Student: Which surface of the target, a Streptomyces transcriptional regulator, does this nanobody cover?

Target: MPEAHETSVPHGVGVMMVPPWREGLVVAVLPDVYRDIVEIISDAPGPMQAKQIVPRIGLPTTTGKIEGTRGKLKRLVERGWLDEDTPGQFTLARQGPGRDRANSQ

Starting nanobody, numbered sequentially: QVQLQESGGGLEQPGGSLRLSCATSGVSFFPSDMGWYRQAPGKQRELVATFRHSVKIEYADFVEGRFTISRDNAKNTVYLQMNGLRPEDTAVYYCHARALDGGGDSYVEYWGQGTQVTVSS

Tutor: It covers an acidic helix face, Asp32 to Asp43, a helix end and loop, Pro55 to Pro60, and Lys65 and Lys72 beyond. All structures and outcomes here are computed, not measured. Changed residues are the nanobody's and their contact partners are the target's.

Student: Round one changes His53 to Phe and Ala99 to Thr. His53 lies against Asp36, Glu39 and Ile40, hydrogen-bonding to both acids; Ala99 has no steady contact. I claim improved binding. Do you agree?

Tutor: Yes, it is predicted to bind better, and becomes the best design so far. Phe53 keeps the packing without the hydrogen bonds. Thr99 bonds to Gly58's backbone and the nanobody's Phe29 settles on Gly58, Leu59 and Pro60, which may outweigh that loss.

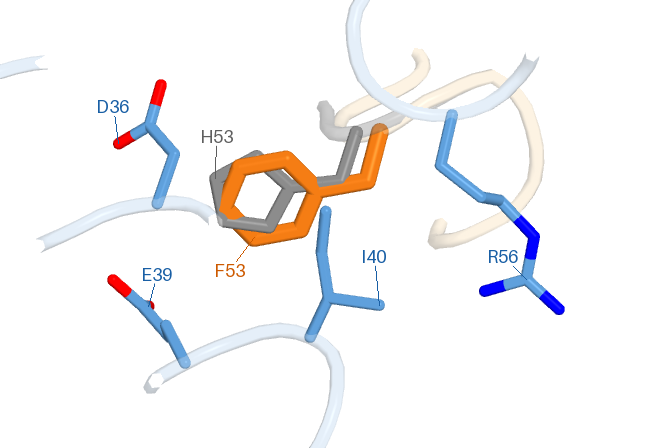
His53 to Phe beside Asp36, Glu39 and Ile40, with old side chains gray, new ones orange and target residues blue. The close-ups each come from a single predicted structure, whose polar contacts are dashed; the text counts only contacts that most of the models share.

Student: How would Ser32 to Val, Arg98 to Glu and Tyr107 to Phe affect engagement? Ser32 bonds to Arg56's backbone and touches Ile57. Arg98 pairs with Asp36, near Arg35. Tyr107 covers Asp32, Val33 and Asp36, bonding to the last.

Tutor: Predicted engagement weakens sharply, and no reliable pose emerges. Two hydroxyls disappear and an acid would face Asp36, any of which might hurt.

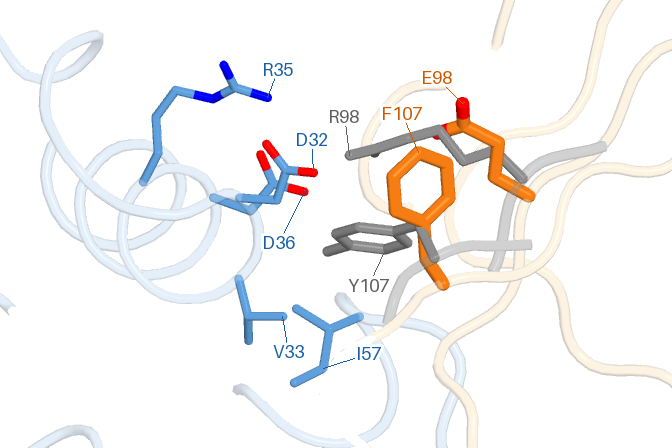
Tyr107 to Phe and Arg98 to Glu, overlaid on the earlier pose near Arg35 and Asp36.

Student: Phe29 rests on the Gly58 loop, and Lys56 forms a salt bridge with Asp43. After Phe29 to Trp and Lys56 to Tyr, how well does it bind?

Tutor: Less well, the prediction says. Trp29 keeps the loop and adds a bond to Gly58's backbone, but Tyr56 merely leans on Asp43. The lost charge pair is a plausible cost.

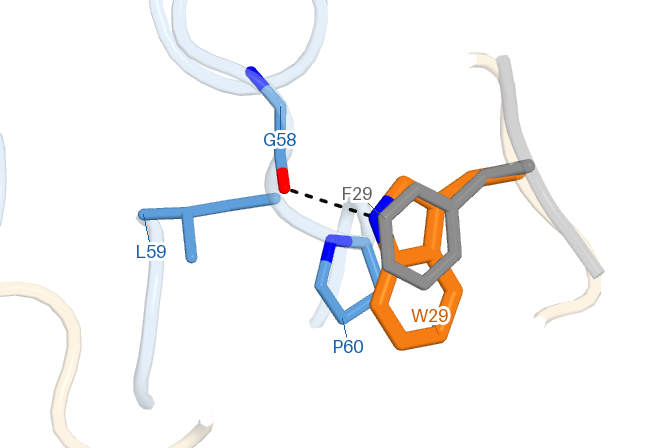
Phe29 to Trp beside Gly58, Leu59 and Pro60.

Student: Do Arg98 to Lys, Gly104 to Val and Tyr107 to Val improve binding? Arg98 and Tyr107 hold Asp36, while Gly104 grazes Val33, Leu59, Lys65 and Lys72.

Tutor: No, predicted binding is far worse, with no trustworthy arrangement. Lysine keeps the charge, but valine cannot replace tyrosine's hydrogen bond and may restrict the loop at 104.

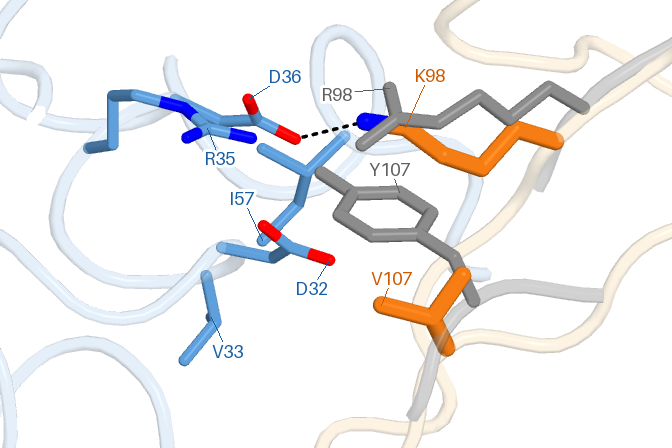
Tyr107 to Val and Arg98 to Lys near Asp32, Val33 and Asp36.

Student: Do Phe29 to Tyr, Phe30 to Leu and Ser32 to Tyr improve recognition? Phe29 covers the Gly58 loop, Phe30 brushes Pro55 and Gly58, and Ser32 bonds to Arg56's backbone.

Tutor: No, modelled recognition worsens. Tyr32 and the nanobody's Arg52 both reach Asp36, but Tyr29 only skims Gly58, Leu30 loses contact, and Thr99's bond goes. A looser hold on the loop may explain it.

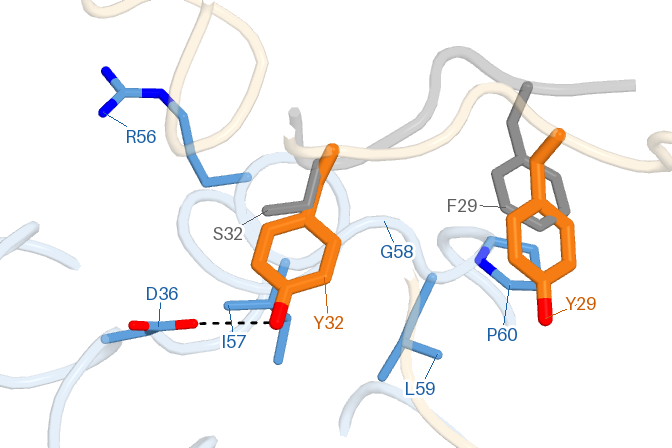
Ser32 to Tyr and Phe29 to Tyr near Asp36 and the Gly58 loop.

Student: Judge Arg52 to Lys, Ser54 to Asp and Gly104 to Ala. Arg52 pairs with Glu39, Ser54 bonds to Pro55's backbone, and Gly104 makes only glancing contacts. Does binding drop?

Tutor: No, predicted binding holds steady, so the best design so far stays. Lys52 keeps the salt bridge, Asp54 rests against Arg56, and Ala104 remains peripheral. The nanobody's Phe29 leaves the loop while Phe30 reaches Pro60, perhaps compensating.

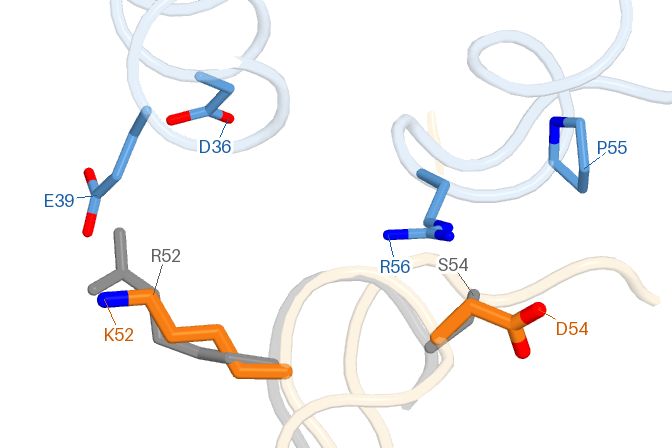
Ser54 to Asp and Arg52 to Lys near Glu39, Pro55 and Arg56.

Student: Asp105 pairs with Lys72, and Tyr107 covers the acidic helix. I claim Asp105 to Gly with Tyr107 to Pro binds better. Agreed?

Tutor: I disagree; it is predicted to bind far worse, and its placement is uncertain. Both side-chain anchors are removed, and proline may also distort CDR3, the third binding loop.

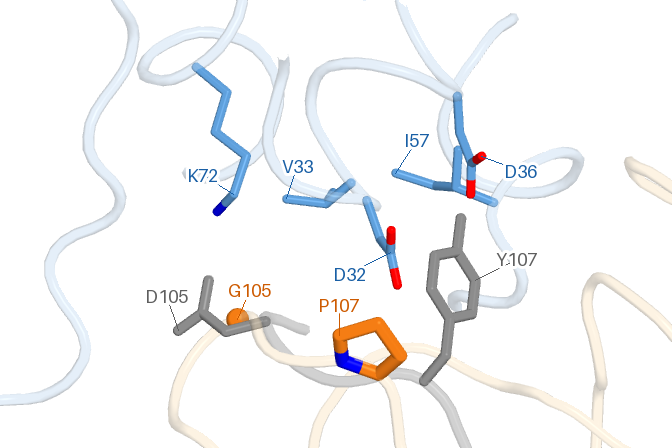
Tyr107 to Pro and Asp105 to Gly near Asp36 and Lys72.

Student: What do Ser32 to Arg, Leu100 to Pro and Gly103 to Asn do to engagement? Ser32 holds Arg56's backbone, Leu100 sits on Val33, Ile57 and Leu59, and Gly103 grazes Lys65.

Tutor: They weaken it in the prediction. Arg32 pairs with Asp36, but the nanobody's Arg98 loses that partner, so the bridge seems merely exchanged. Pro100 gives up Val33 for Gly58, and Asn103 finds no steady contact.

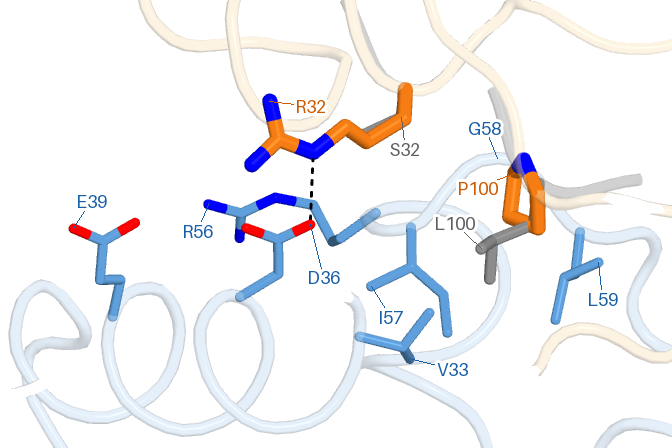
Leu100 to Pro and Ser32 to Arg near Val33, Asp36 and Ile57.

Student: How well does it bind after Ser32 to Asp, Leu100 to Lys and Asp105 to Asn? The originals touch Arg56 and Ile57, the hydrophobic patch around Val33, and Lys72, respectively.

Tutor: Probably far less well, as no convincing complex is predicted. Lysine would put charge on a greasy patch, aspartate would face a backbone carbonyl, and asparagine cannot form a salt bridge. Any could contribute.

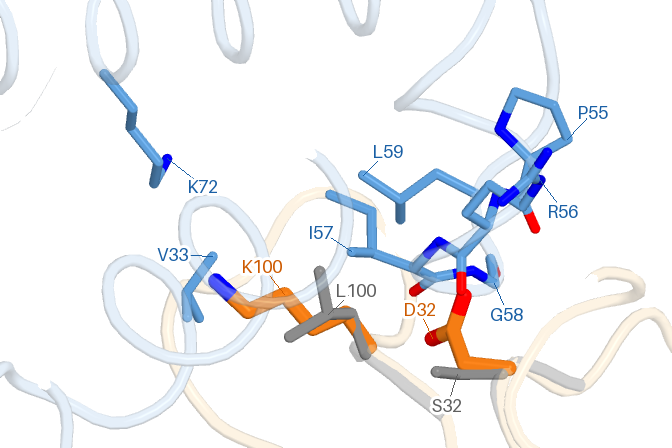
Leu100 to Lys and Ser32 to Asp, overlaid on the earlier pose near Val33, Arg56 and Ile57.

Student: Do Phe29 to Leu, Phe53 to Tyr and Leu100 to Phe improve binding? These currently cover the Gly58 loop, the helix around Ile40, and the Val33 patch.

Tutor: No, computed binding is much worse, without a dependable pose. The substitutions are chemically mild, and the earlier contacts don't explain the result.

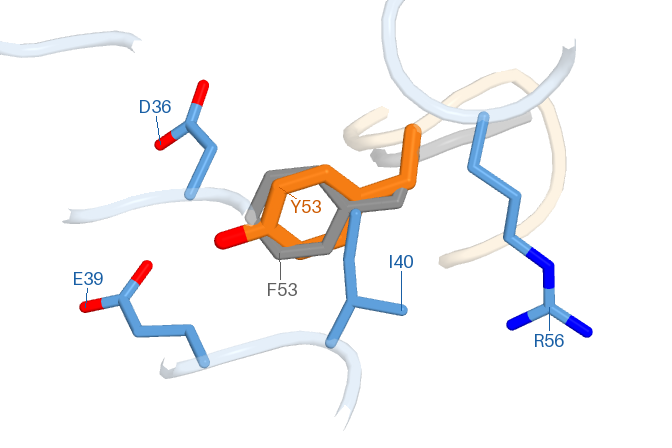
Phe53 to Tyr beside Asp36, Glu39 and Ile40.

Student: Do Phe53 to His, Leu100 to Tyr and Tyr107 to Leu improve recognition? Phe53 lies on Asp36, Glu39 and Ile40, Leu100 on the Val33 patch, and Tyr107 on Asp32, Val33 and Asp36.

Tutor: Yes, predicted recognition improves greatly, making this the best design so far. Tyr100 packs against Asp32, Val33, Asp36 and Ile57, bonding to Asp36 and the backbones of Asp32 and Val33. His53 also bonds to Asp36, Leu107 keeps only Asp32, and Thr99's bond goes. Tyr100 seems to inherit Tyr107's role, though no change is tested alone.

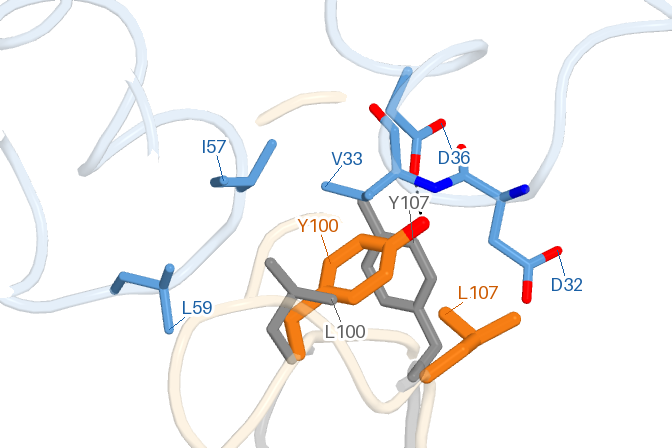
Leu100 to Tyr and Tyr107 to Leu near Asp32, Val33, Asp36 and Ile57.

Student: Judge Phe30 to Tyr, Pro31 to Arg and Gly104 to Gln. The first two brush Gly58, and Gly104 brushes Val33, Leu59 and Lys72. Does binding drop?

Tutor: Yes, steeply in the prediction, leaving the pose unresolved. Such light contacts explain little; replacing proline and glycine might alter loop shapes.

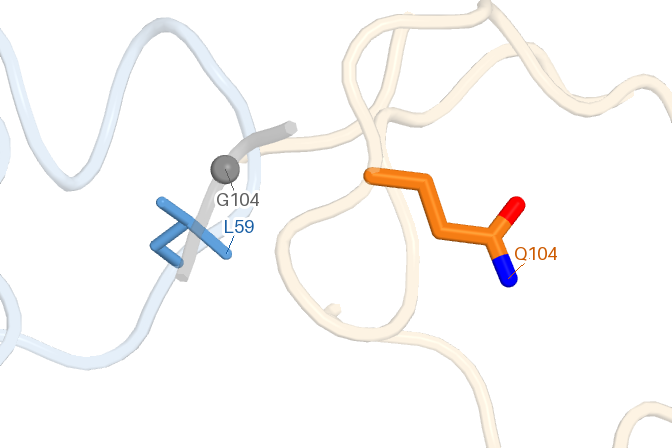
Gly104 to Gln, overlaid on the earlier pose near Leu59.

Student: Ser32 bonds to Arg56's backbone, Thr99 skims Ile57 and Gly58, and Gly102's backbone bonds to Lys65. I claim Ser32 to Tyr, Thr99 to Val and Gly102 to Ser make a better binder. Agreed?

Tutor: I disagree; expected binding is far worse. Ser102 keeps its bond and Val99 loses contact. Tyr32 swaps Arg56 for Asp36, while the nanobody's Arg98 loses its bridge there. A bulky residue at 32 may fit poorly.

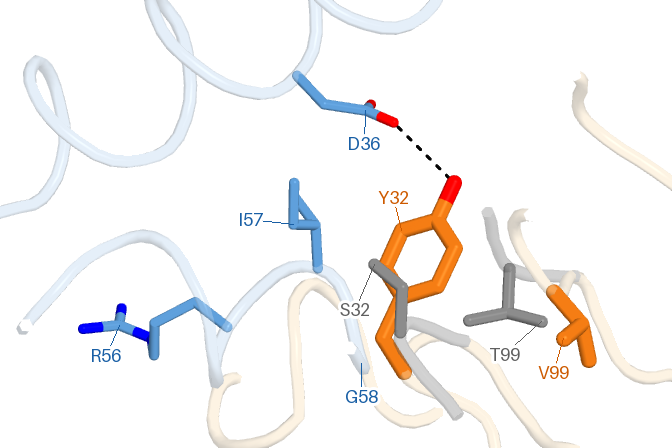
Ser32 to Tyr and Thr99 to Val near Asp36, Arg56 and Ile57.

Student: How would Ser54 to Leu and Val55 to Gln alter engagement? Both touch Arg56, and Ser54 bonds to Pro55's backbone.

Tutor: Modelled engagement weakens. Gln55 gains a hydrogen bond to Arg56, but Leu54 can only pack on Pro55 and Arg56, and the nanobody's Leu107 leaves Asp32. The new bond apparently doesn't repay the losses.

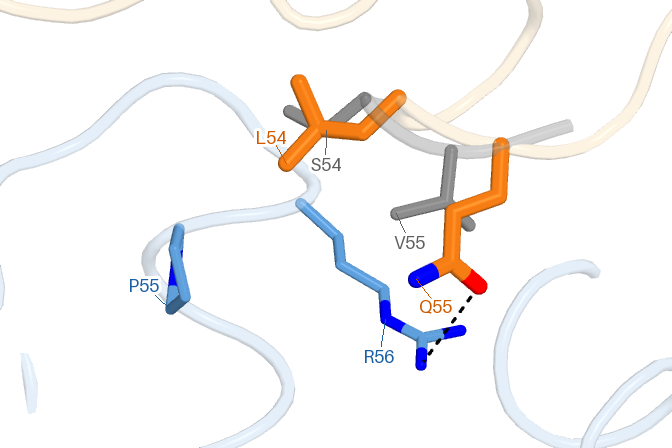
Ser54 to Leu and Val55 to Gln beside Pro55 and Arg56.

Student: Phe30 skims Pro55 and Gly58, Ser32 holds Arg56's backbone, and Arg98 pairs with Asp36. After Phe30 to His, Ser32 to Asp and Arg98 to Lys, how does it bind?

Tutor: Probably far less well, with no credible pose predicted. Aspartate at 32 could not donate serine's hydrogen bond, though the other changes may matter too.

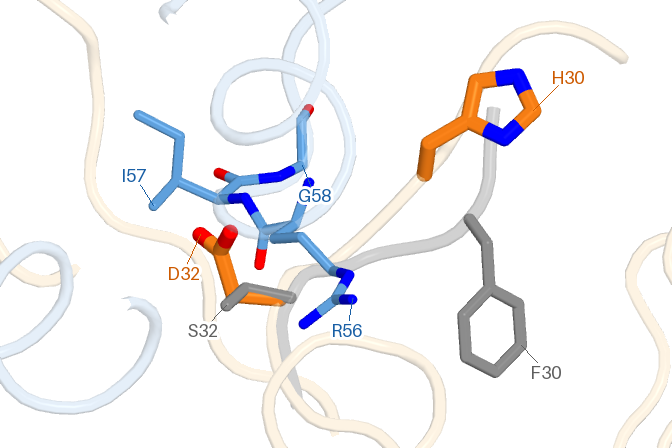
Ser32 to Asp and Phe30 to His, overlaid on the earlier pose near Arg56, Ile57 and Gly58.

Student: Do Phe29 to Ser, Phe30 to Tyr and Pro31 to Phe improve binding? Phe29 covers the Gly58 loop, which the other two only brush.

Tutor: No, the prediction is roughly neutral, and they aren't kept. Ser29 lets go, Tyr30 takes up Gly58 and Pro60, and Phe31 stays marginal. The nanobody's Thr99 regains its bond while Ser32 loses its own. Neighbors seem able to share loop coverage.

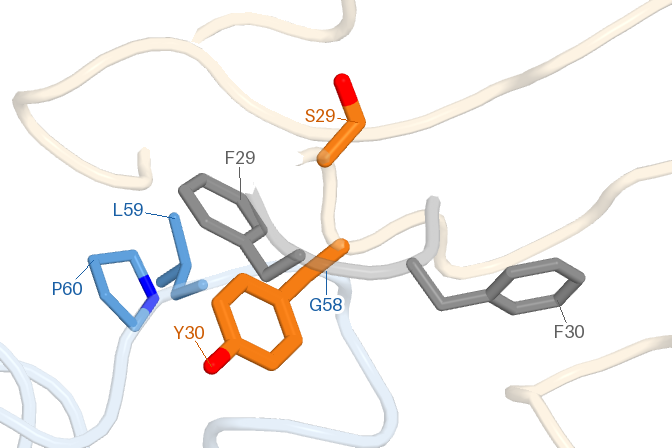
Phe30 to Tyr and Phe29 to Ser beside Gly58, Leu59 and Pro60.

Student: Do Pro31 to Phe, His53 to Phe and Tyr100 to Met improve recognition? Pro31 grazes Gly58, while His53 and Tyr100 both pack on the acidic helix and bond to Asp36.

Tutor: No, computed recognition worsens greatly, and no pose is reliable. Both phenylalanines were tolerated in other combinations, which casts suspicion on losing Tyr100, or both Asp36 bonds together.

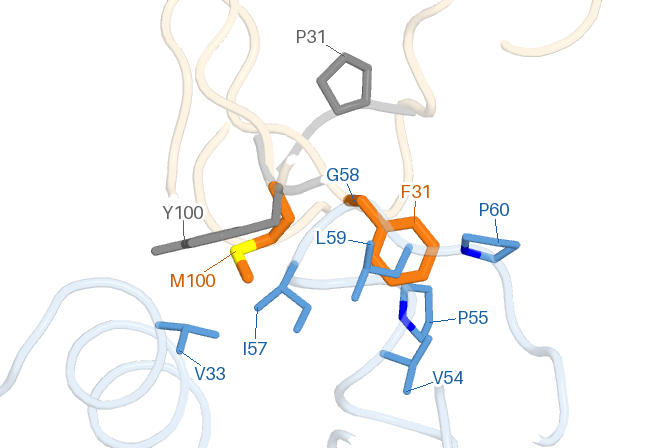
Tyr100 to Met and Pro31 to Phe, overlaid on the earlier pose near Val33, Ile57 and Gly58.

Student: Judge Ser54 to Asn, Val55 to Leu and Asp105 to Met. Ser54 bonds to Pro55's backbone, Val55 touches Arg56, and Asp105 pairs with Lys72. Does binding drop?

Tutor: Yes, predicted binding falls a long way, with the placement in doubt. Methionine cannot pair with Lys72, a possible cause, though not an isolated one.

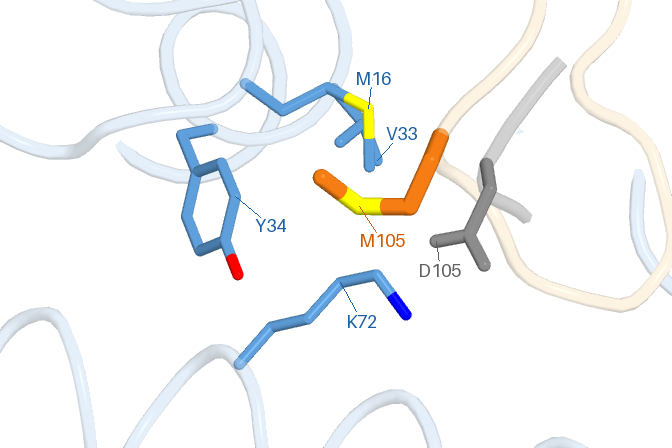
Asp105 to Met near Val33, Tyr34 and Lys72.

Student: Phe29 covers the Gly58 loop, the nanobody's Asp33 has no steady contact, and Gly104 grazes Val33, Leu59 and Lys72. I claim Phe29 to Val, Asp33 to Tyr and Gly104 to Ser bind better. Agreed?

Tutor: Agreed, predicted binding improves, and these are kept. Val29 still covers the loop, Tyr33 packs on and bonds to Asp36, and Ser104 makes no steady contact. The nanobody's His53 and Asp105 gain backbone bonds with Arg56 and Val33, while Arg98 loses Asp36 and Ser54 leaves Arg56. Replacing an acid with a hydrogen-bond donor near Asp36 plausibly helps.

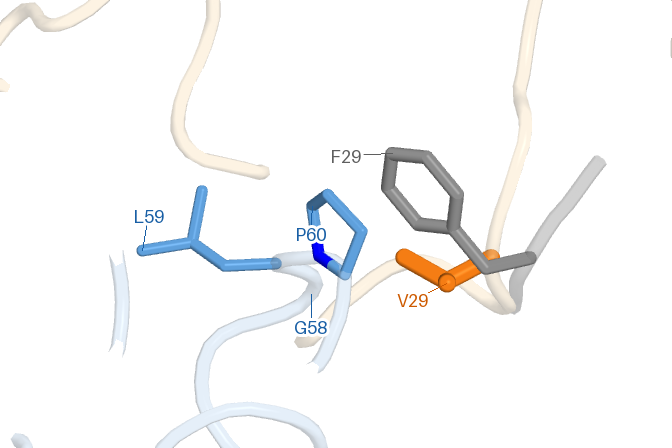
Phe29 to Val beside Gly58, Leu59 and Pro60.

Student: Which design is best overall?

Tutor: That one, predicted to bind far better than the start, with a confidently modelled interface. It carries Val29, Tyr33, Thr99, Tyr100, Ser104 and Leu107.

Final nanobody: QVQLQESGGGLEQPGGSLRLSCATSGVSVFPSYMGWYRQAPGKQRELVATFRHSVKIEYADFVEGRFTISRDNAKNTVYLQMNGLRPEDTAVYYCHARTYDGGSDSLVEYWGQGTQVTVSS

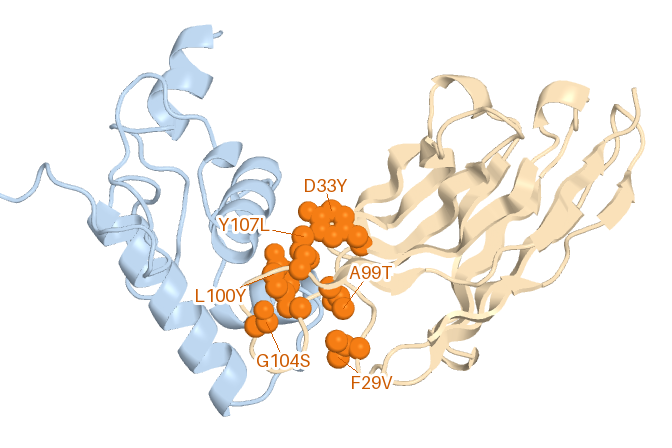
The final complex, target pale blue and nanobody pale orange, with side chains that differ from the start as orange spheres.

Student: What does this target want from a binder?

Tutor: The predictions favor hydrogen-bonding rings around the target's Asp36, here the nanobody's Tyr33, His53 and Tyr100, with Tyr100 also covering the target's Val33 and Ile57. They favor small serines at nanobody positions 32 and 54 bonding to target backbone, and hydrophobic cover for the Gly58 loop, where valine at 29 suffices. Around these, the nanobody's Arg52, Lys56 and Asp105 pair with Glu39, Asp43 and Lys72.

Avoid replacing Ser32, removing the charges at 56 and 105, putting charge or proline at 100, or dropping Tyr107 without a tyrosine at 100. Since changes always came in groups, each preference remains an inference.